Client: My target is an HTH domain-containing protein from Salinibaculum, possibly just one domain of it: MSETQTKMAETELEGESEAVRMVLWTRRPVCGPRTDVIDRLSSMRADGTIGSFTVETWPDEVAISEHTEHARVVEVYKEYLLWAEEHNLSITPPFERRTATSLVGGTEDVLTVPIMCLAVYDNGLSGVYPCTSEHRTWSVTDYLDAYERAGGRPATAENEVESPVYES

My starting nanobody, numbered sequentially along the chain, is: QVQLVESGGGLVQPGGSLRLSCVDSRSDLDNYIPNWYRQAPGKERELVAALVGDGIAAYADSVKGRFTISRDNAKNTVYLQMRDLKPEDTAVYYCNLKDLSTKRREPWGQGTQVTVSS

Here is the predicted structure of the unmutated complex.
Amino acid sequence: MSETQTKMAETELEGESEAVRMVLWTRRPVCGPRTDVIDRLSSMRADGTIGSFTVETWPDEVAISEHTEHARVVEVYKEYLLWAEEHNLSITPPFERRTATSLVGGTEDVLTVPIMCLAVYDNGLSGVYPCTSEHRTWSVTDYLDAYERAGGRPATAENEVESPVYES
Amino acid sequence: QVQLVESGGGLVQPGGSLRLSCVDSRSDLDNYIPNWYRQAPGKERELVAALVGDGIAAYADSVKGRFTISRDNAKNTVYLQMRDLKPEDTAVYYCNLKDLSTKRREPWGQGTQVTVSS
């Protein structure tokens, strides 16, 4: 009946963040149009329309294997694929997979990552851009244009598909 | 004409394991993306696992490391192996197949109940 039990209960009730968090993945070097995207994200954070963002880099290609040195890239790719599957969207392209012959003569899967990818978190992963619905493609800049126009998370690629679904 | 039959659910204690199965005798699984969804009382149905892309297993964070999706094409069967079950995993579990080319889903089955209770 101690404060320890009360403290644990209070801790379990605090976990929800209402602020949108964004992760921008980009290849190196970071220049040109990608700098423009970073500047836009910085402005949106300063205005309070997003809570935070980070910029991550990734190599052009990674091996998809149990022992890849790019395990984090493979894990976020799987996370983004699951999101896309749930919302009946595609992120392939810009992600691409191919089977290649390894240096030791076996085969391995190779993942090509996009030059730029934006992941949006709002109580969990809520968007990955670029993505393609049955009828159109949303680029990173298309999404940011819509976000800025709405002053918050817009109803986007999901206009046609959406919502948490009940399936179809 | 429901073609999917889920099975393997039941009552289990926390920490226990179950293996769910989903059988579709008419489909060639190579042409579909198998999914597992679950729906707890009072909540919306959520995607928990899928064999996305060309067979990559992907999982919701709440089950990652504990659940494993797989398939046996010779038996036209999709599995969900669940380990270290928690009360929060209590739900009706649904298997679903999504056509790779058309993106349309097969009709939902009746699901199988999993109850995790001490």

How does it sit?

Consultant: All structures and binding effects here are computed, so experiments could show something different. The nanobody lies against a target helix carrying Glu85, which meets binder Asn35, Lys98 and Arg105. Framework Leu47 and CDR2 residues Val52, Ile56 and Ala58 pack along that helix, while the backbone of binder Asp54 hydrogen-bonds to target Arg97 on a strand.

Client: Is the variant with p.Ala58Ile and p.Lys98Ser predicted to bind more strongly?

Consultant: No, it appears to bind far more weakly, with no reliable pose. Serine cannot keep the salt bridge from CDR3 Lys98 to target Glu85, and isoleucine may crowd target Lys78 and Leu82, where alanine fits. Either could be responsible.

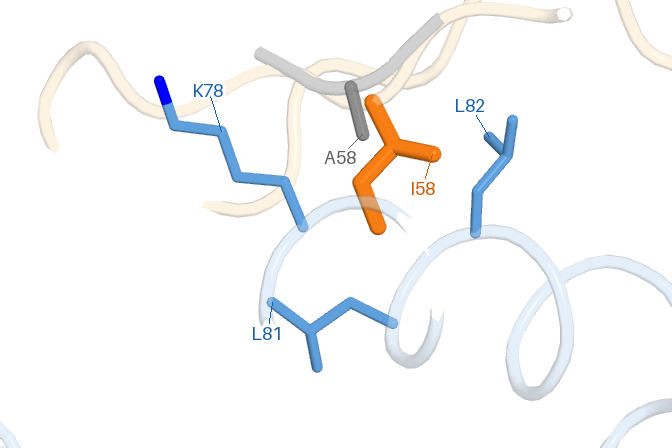
The p.Ala58Ile site, overlaid on the earlier pose near target Lys78 and Leu82, with old side chains gray, new ones orange and target residues blue. Dashes in these pictures mark polar contacts in a single prediction; the description keeps to bonds found in a majority of the models.

Client: Will p.Asn35Ser with p.Lys98Arg let the binder engage more strongly?

Consultant: Yes, more strongly by prediction, making this the best design so far. CDR1 position 35 gives up its hydrogen bond to target Glu85, but Arg98 keeps the salt bridge, and binder Arg105 gains a hydrogen bond to target Asn88. Arginine's broad charged tip may suit the glutamate, though the two replacements share the credit.

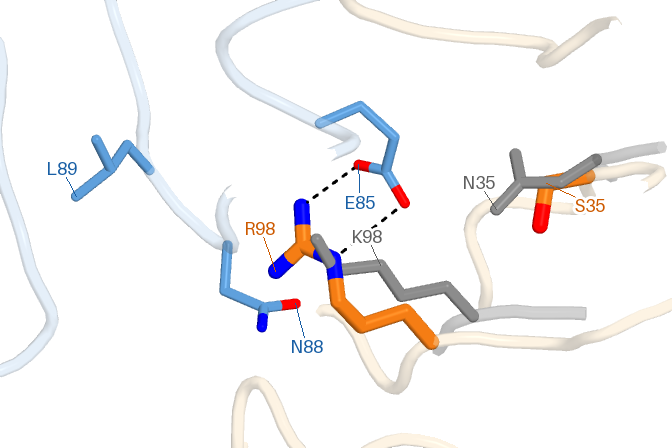
The p.Asn35Ser and p.Lys98Arg sites with target Glu85 and Asn88.

Client: Do p.Val52Ser and p.Ala58Gln leave binding unchanged?

Consultant: No, predicted binding goes down. The pose is different: Ser52 touches target Leu82 instead of Leu81 and Glu85, and Gln58 reaches target Trp83 and the Leu125 backbone. Two polar side chains probably suit the helix's leucines less well.

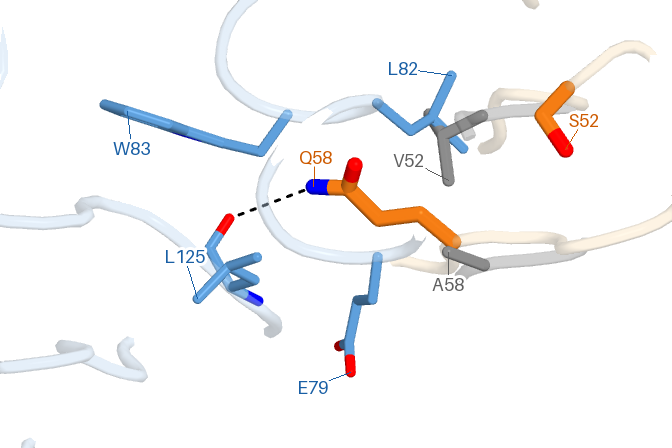
The p.Val52Ser and p.Ala58Gln sites near target Leu82, Trp83 and Leu125, with the old binder overlaid on the new pose.

Client: Is the p.Ile33Val variant predicted to bind more strongly?

Consultant: Yes, it appears to, and it becomes the best design so far. Both side chains at this CDR1 position pack against target Glu85, so the contacts do not explain the gain. The shorter valine may simply fit more easily.

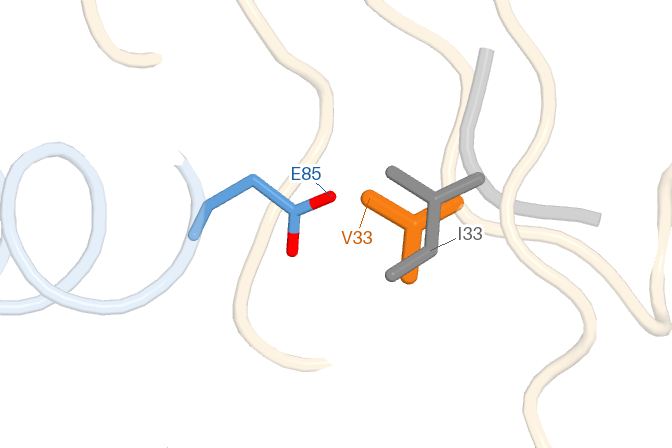
The p.Ile33Val site beside target Glu85.

Client: Will p.Gly53Val with p.Ile56Leu strengthen engagement?

Consultant: No, the model has it binding less strongly. Val53 rests against target Arg97 but lacks glycine's backbone hydrogen bond to it. Leu56 keeps target Tyr77 and Lys78 while losing Arg97, and binder Val52 leaves target Glu85. Together they seem to loosen CDR2's fit.

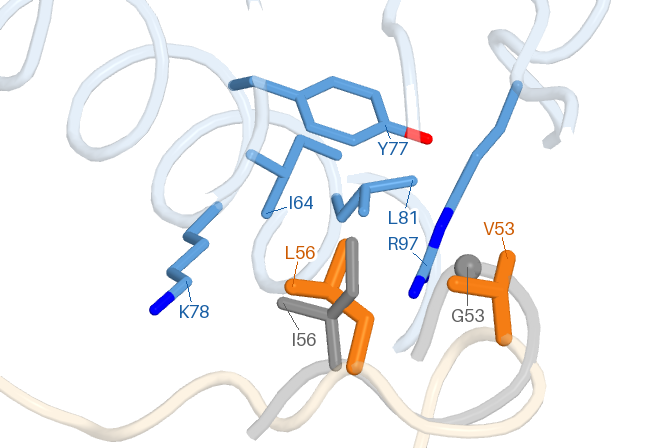
The p.Gly53Val and p.Ile56Leu sites with target Tyr77, Lys78 and Arg97.

Client: Does p.Asp54Ala leave binding unchanged?

Consultant: No, predicted binding falls sharply. Asp54 only grazes target Arg97 in the best design so far, and alanine actually gains a backbone hydrogen bond there, so direct contacts do not account for it. Aspartate might shape the CDR2 turn or attract the arginine from a distance.

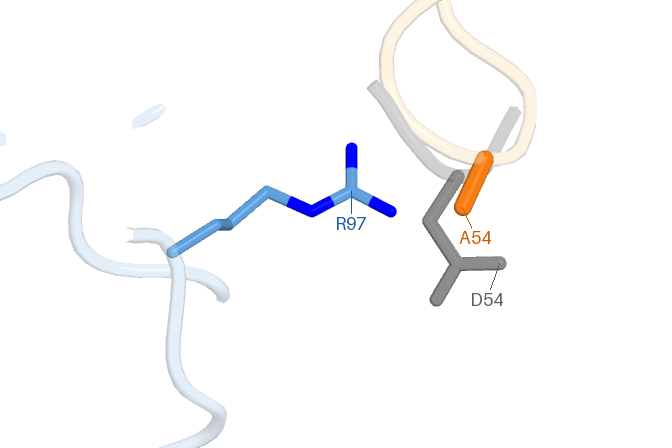
The p.Asp54Ala site beside target Arg97.

Client: Is the variant with p.Ile56Val and p.Arg105Gly predicted to bind more strongly?

Consultant: No, it appears much weaker and finds no dependable pose. Valine has less reach toward target Tyr77, Lys78 and Arg97. Glycine removes CDR3 Arg105's salt bridge to target Glu85 and its hydrogen bonds to that residue's backbone and to Asn88. This round cannot separate the two losses.

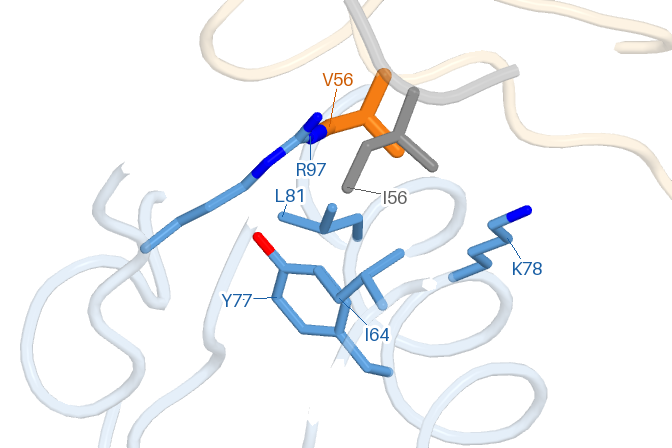
The p.Ile56Val site with target Tyr77, Lys78 and Arg97.

Client: Will p.Ile56Phe let the binder engage more strongly?

Consultant: No, far less strongly in the prediction. Phenylalanine keeps isoleucine's contacts with target Tyr77, Lys78 and Arg97 and adds Ile64. Touching more is no guarantee of fitting better, and the rigid ring may be the wrong shape here.

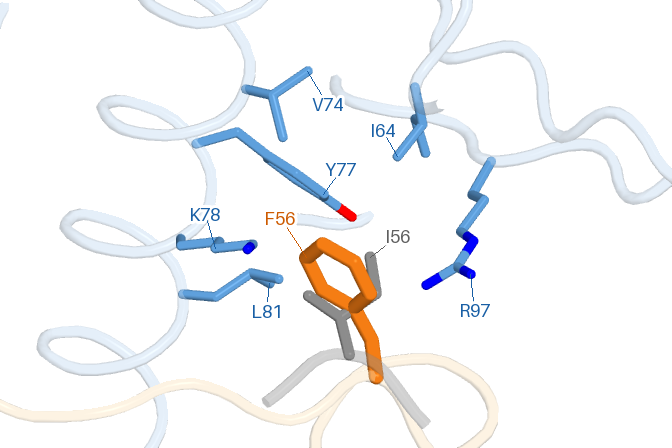
The p.Ile56Phe site among target Ile64, Tyr77, Lys78 and Arg97.

Client: Do p.Arg98Glu and p.Arg105Gln leave binding unchanged?

Consultant: No, computed binding drops steeply, and the pose becomes uncertain. Both arginines form salt bridges with target Glu85. This pair removes both positive charges and puts a negative one nearby, which probably repels the glutamate.

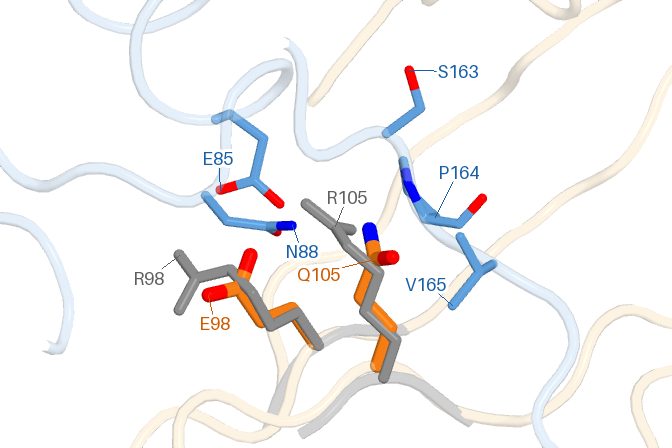
The p.Arg98Glu and p.Arg105Gln sites, overlaid on the earlier pose near target Glu85 and Asn88.

Client: Is the p.Ala57Val variant predicted to bind more strongly?

Consultant: No, it appears far weaker, without a trustworthy pose. Ala57 hardly reaches target Lys78, so lost contact explains little. A branched side chain may disturb CDR2's own shape.

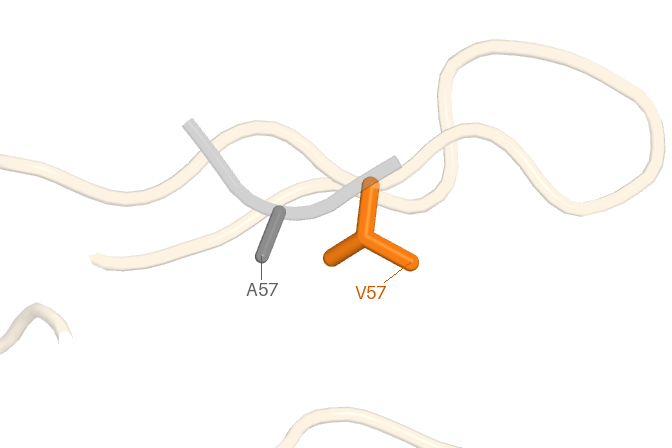
The p.Ala57Val site, with no target residue near enough to draw.

Client: Will p.Gly53Tyr strengthen engagement?

Consultant: No, engagement is predicted to be much weaker. Tyrosine packs against target Leu81, Thr92 and Arg97, but the pose shifts and glycine's backbone hydrogen bond to Arg97 disappears. As with valine, a side chain here may keep the loop from settling closely.

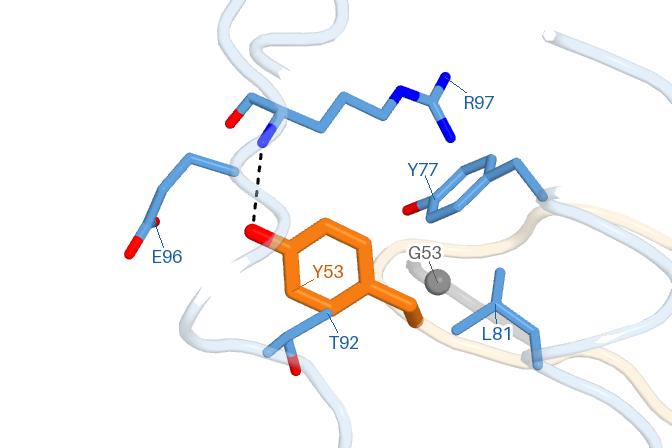
The p.Gly53Tyr site with target Leu81, Thr92 and Arg97.

Client: Do p.Gly55Thr and p.Glu106Thr leave binding unchanged?

Consultant: No, predicted binding rises greatly, and this is now the best design so far. Neither original residue has a steady target contact. CDR2 Thr55 hydrogen-bonds to target Asp109 through both backbone and hydroxyl, while CDR3 Thr106 still makes no lasting contact.

The pose shifts too. Binder Asp30 gains a salt bridge with target Arg97, Tyr37 bonds to the target Glu85 backbone, and Ala50 packs on target Leu81. Binder Val33 and Val52 leave Glu85, and Gly53 loses its bond to Arg97. Thr55 offers the visible explanation, but removing a negative charge at 106 could also help against this acidic target.

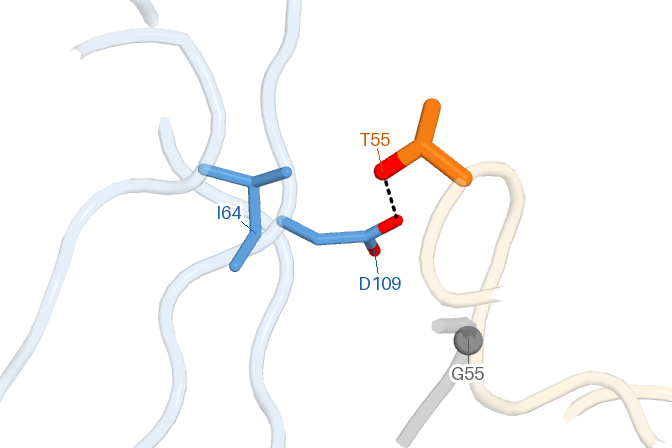
The p.Gly55Thr site near target Ile64 and Asp109, with the old binder overlaid on the new pose.

Client: Is the variant with p.Ala58Phe and p.Leu100Ile predicted to bind more strongly?

Consultant: No, it appears far weaker, with no convincing pose. A ring may not fit where Ala58 meets target Lys78 and Leu82, and isoleucine's branching could upset CDR3 Leu100's packing on target Thr92. Every larger residue tried at 58 accompanies a predicted loss, though always alongside another replacement.

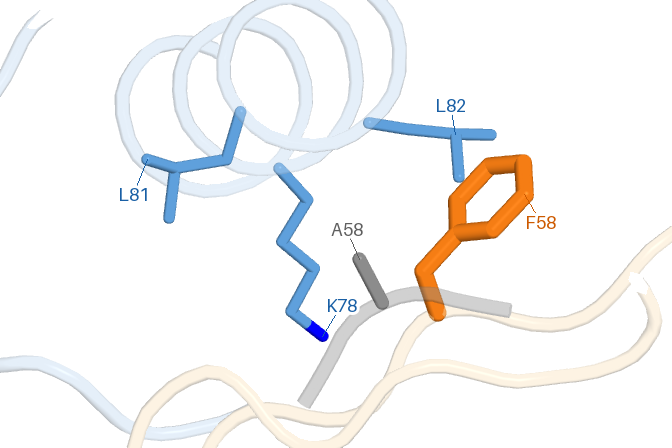
The p.Ala58Phe site with target Lys78, Leu81 and Leu82.

Client: Will p.Ile56Asn with p.Leu100Met let the binder engage more strongly?

Consultant: No, far less strongly by prediction, and the pose is unresolved. Ile56 now nestles among target Ile64, Tyr77, Lys78 and Asp109, where polar asparagine probably packs poorly. Methionine may also alter the contact with target Thr92.

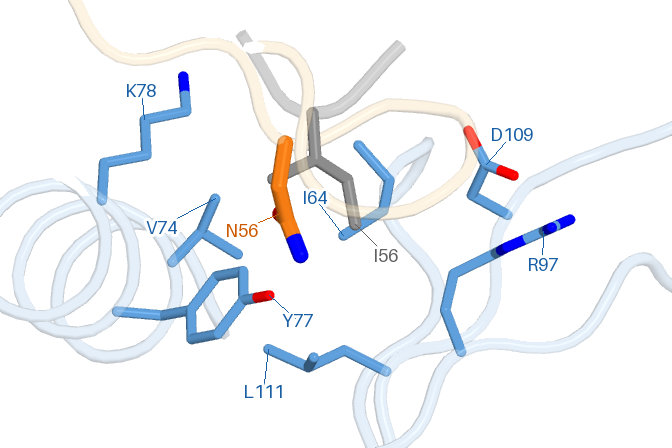
The p.Ile56Asn site, overlaid on the earlier pose near target Ile64, Tyr77, Lys78 and Asp109.

Client: Does p.Arg98His leave binding unchanged?

Consultant: Yes, predicted binding is about the same, so Arg98 stays. Histidine trades the salt bridge with target Glu85 for a hydrogen bond, and packs on Leu89 and Ser90 instead of Asn88. Binder Arg105 regains a salt bridge to Glu85, Val33 touches it again, and Lys103 bonds to target Ser90. These neighbors may compensate.

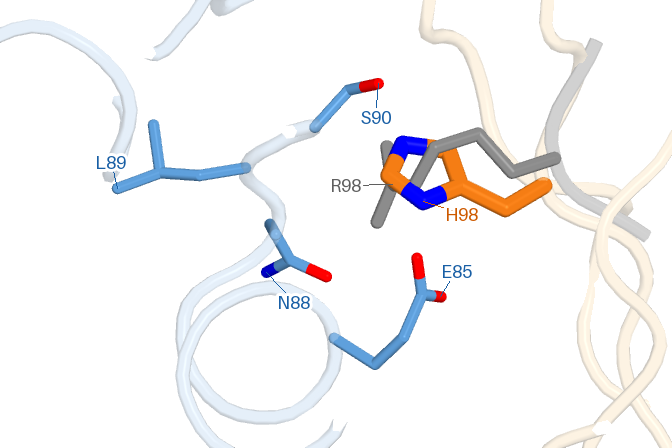
The p.Arg98His site with target Glu85, Asn88, Leu89 and Ser90.

Client: Is the variant with p.Thr55Asp and p.Arg98Lys predicted to bind more strongly?

Consultant: No, it appears much weaker. Lys98 still bonds to target Glu85 and Asn88, but Asp55 loses both hydrogen bonds to target Asp109. The pose shifts, and despite a few new packing contacts, binder Asp30 and Tyr37 lose their bonds. Repulsion between the aspartates is a likely cause, though this round does not isolate it.

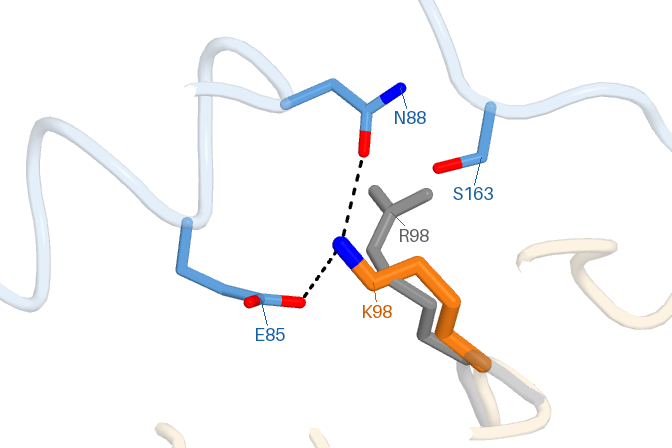
The p.Arg98Lys site near target Glu85 and Asn88, with the old binder overlaid on the new pose.

Client: Will p.Val52His with p.Arg98Val strengthen engagement?

Consultant: No, modelled binding is far weaker, and no pose is credible. Histidine puts a polar ring where Val52 packs on target Tyr77, Leu81 and Arg97. Valine at 98, unlike arginine, lysine or histidine, offers target Glu85 neither charge nor a hydrogen bond. Both could hurt.

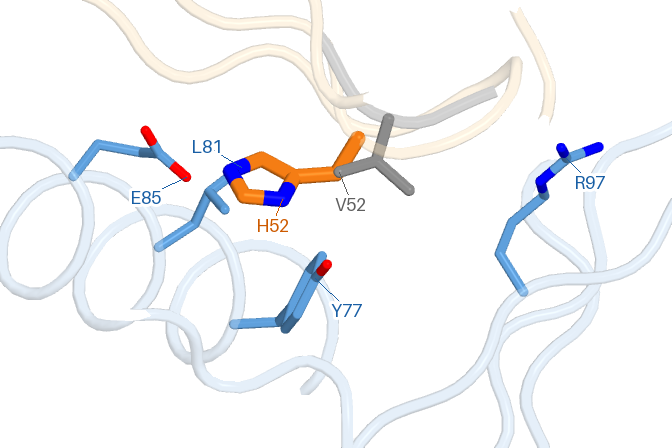
The p.Val52His site, overlaid on the earlier pose near target Tyr77, Leu81 and Arg97.

Client: Do p.Gly53Glu and p.Arg104Lys leave binding unchanged?

Consultant: No, predicted binding goes down. Glu53 hydrogen-bonds to target Thr92 and, through its backbone, to Arg97, where glycine makes little contact. But CDR3 Lys104 touches target Tyr166 instead of keeping arginine's salt bridge to Glu134. The pose shifts, and binder Asp30, Tyr37 and Ala50 lose their contacts, which apparently outweighs the gains.

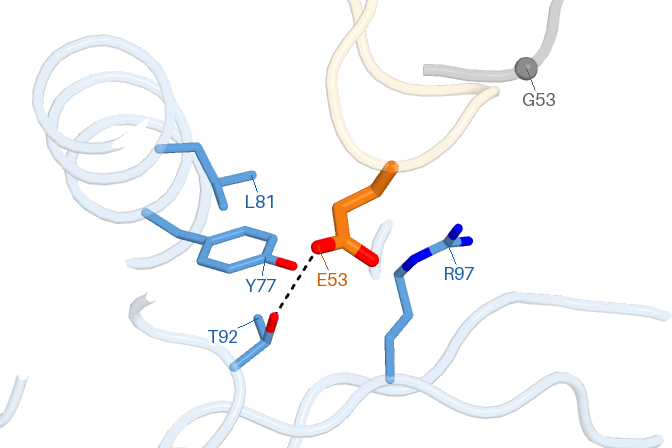
The p.Gly53Glu site near target Leu81, Thr92 and Arg97, with the old binder overlaid on the new pose.

Client: Which design comes out best overall?

Consultant: The one carrying p.Ile33Val, p.Asn35Ser, p.Gly55Thr, p.Lys98Arg and p.Glu106Thr. It is predicted to bind far more strongly than the start, with a confidently modelled interface: QVQLVESGGGLVQPGGSLRLSCVDSRSDLDNYVPSWYRQAPGKERELVAALVGDTIAAYADSVKGRFTISRDNAKNTVYLQMRDLKPEDTAVYYCNLRDLSTKRRTPWGQGTQVTVSS

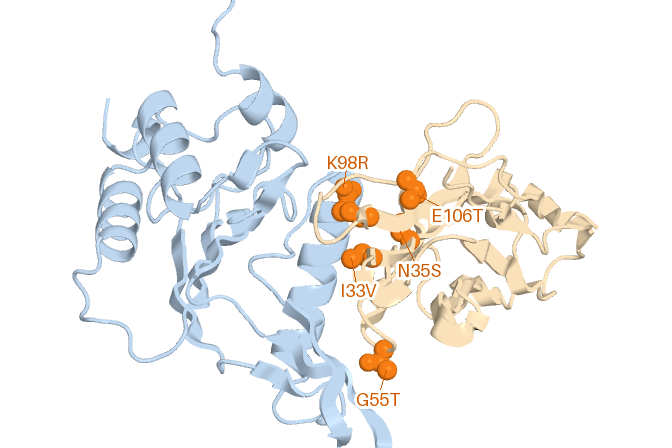
The whole final complex, with the target pale blue, the binder pale orange and side chains that differ from the start as orange spheres.

Client: So what does this target want from a binder?

Consultant: The predictions favor polar partners for target Glu85 and Asn88: arginine at binder 98, with histidine comparable, supported by Tyr37 and Arg105. They favor a neutral hydrogen-bond donor, Thr55, facing target Asp109, and opposite charges pairing binder Asp30 with target Arg97 and binder Arg104 with target Glu134.

Along the helix, they favor aliphatic side chains at binder Leu47, Ala50, Val52, Ile56 and Ala58, covering target Tyr77, Lys78, Leu81 and Leu82. Binder Leu100 and Lys103 extend the interface around target Thr92. They also favor keeping binder Gly53, Asp54 and Ala57, although Asp54 ends up near the like-charged target Asp109.

They disfavor added bulk at 53, 57 and 58, an aromatic ring at 56, acidic residues at 55 or 98, and leaving target Glu85 without a charged or hydrogen-bonding partner. Many of these preferences come from paired replacements, so they are firmer for the combinations than for any single position.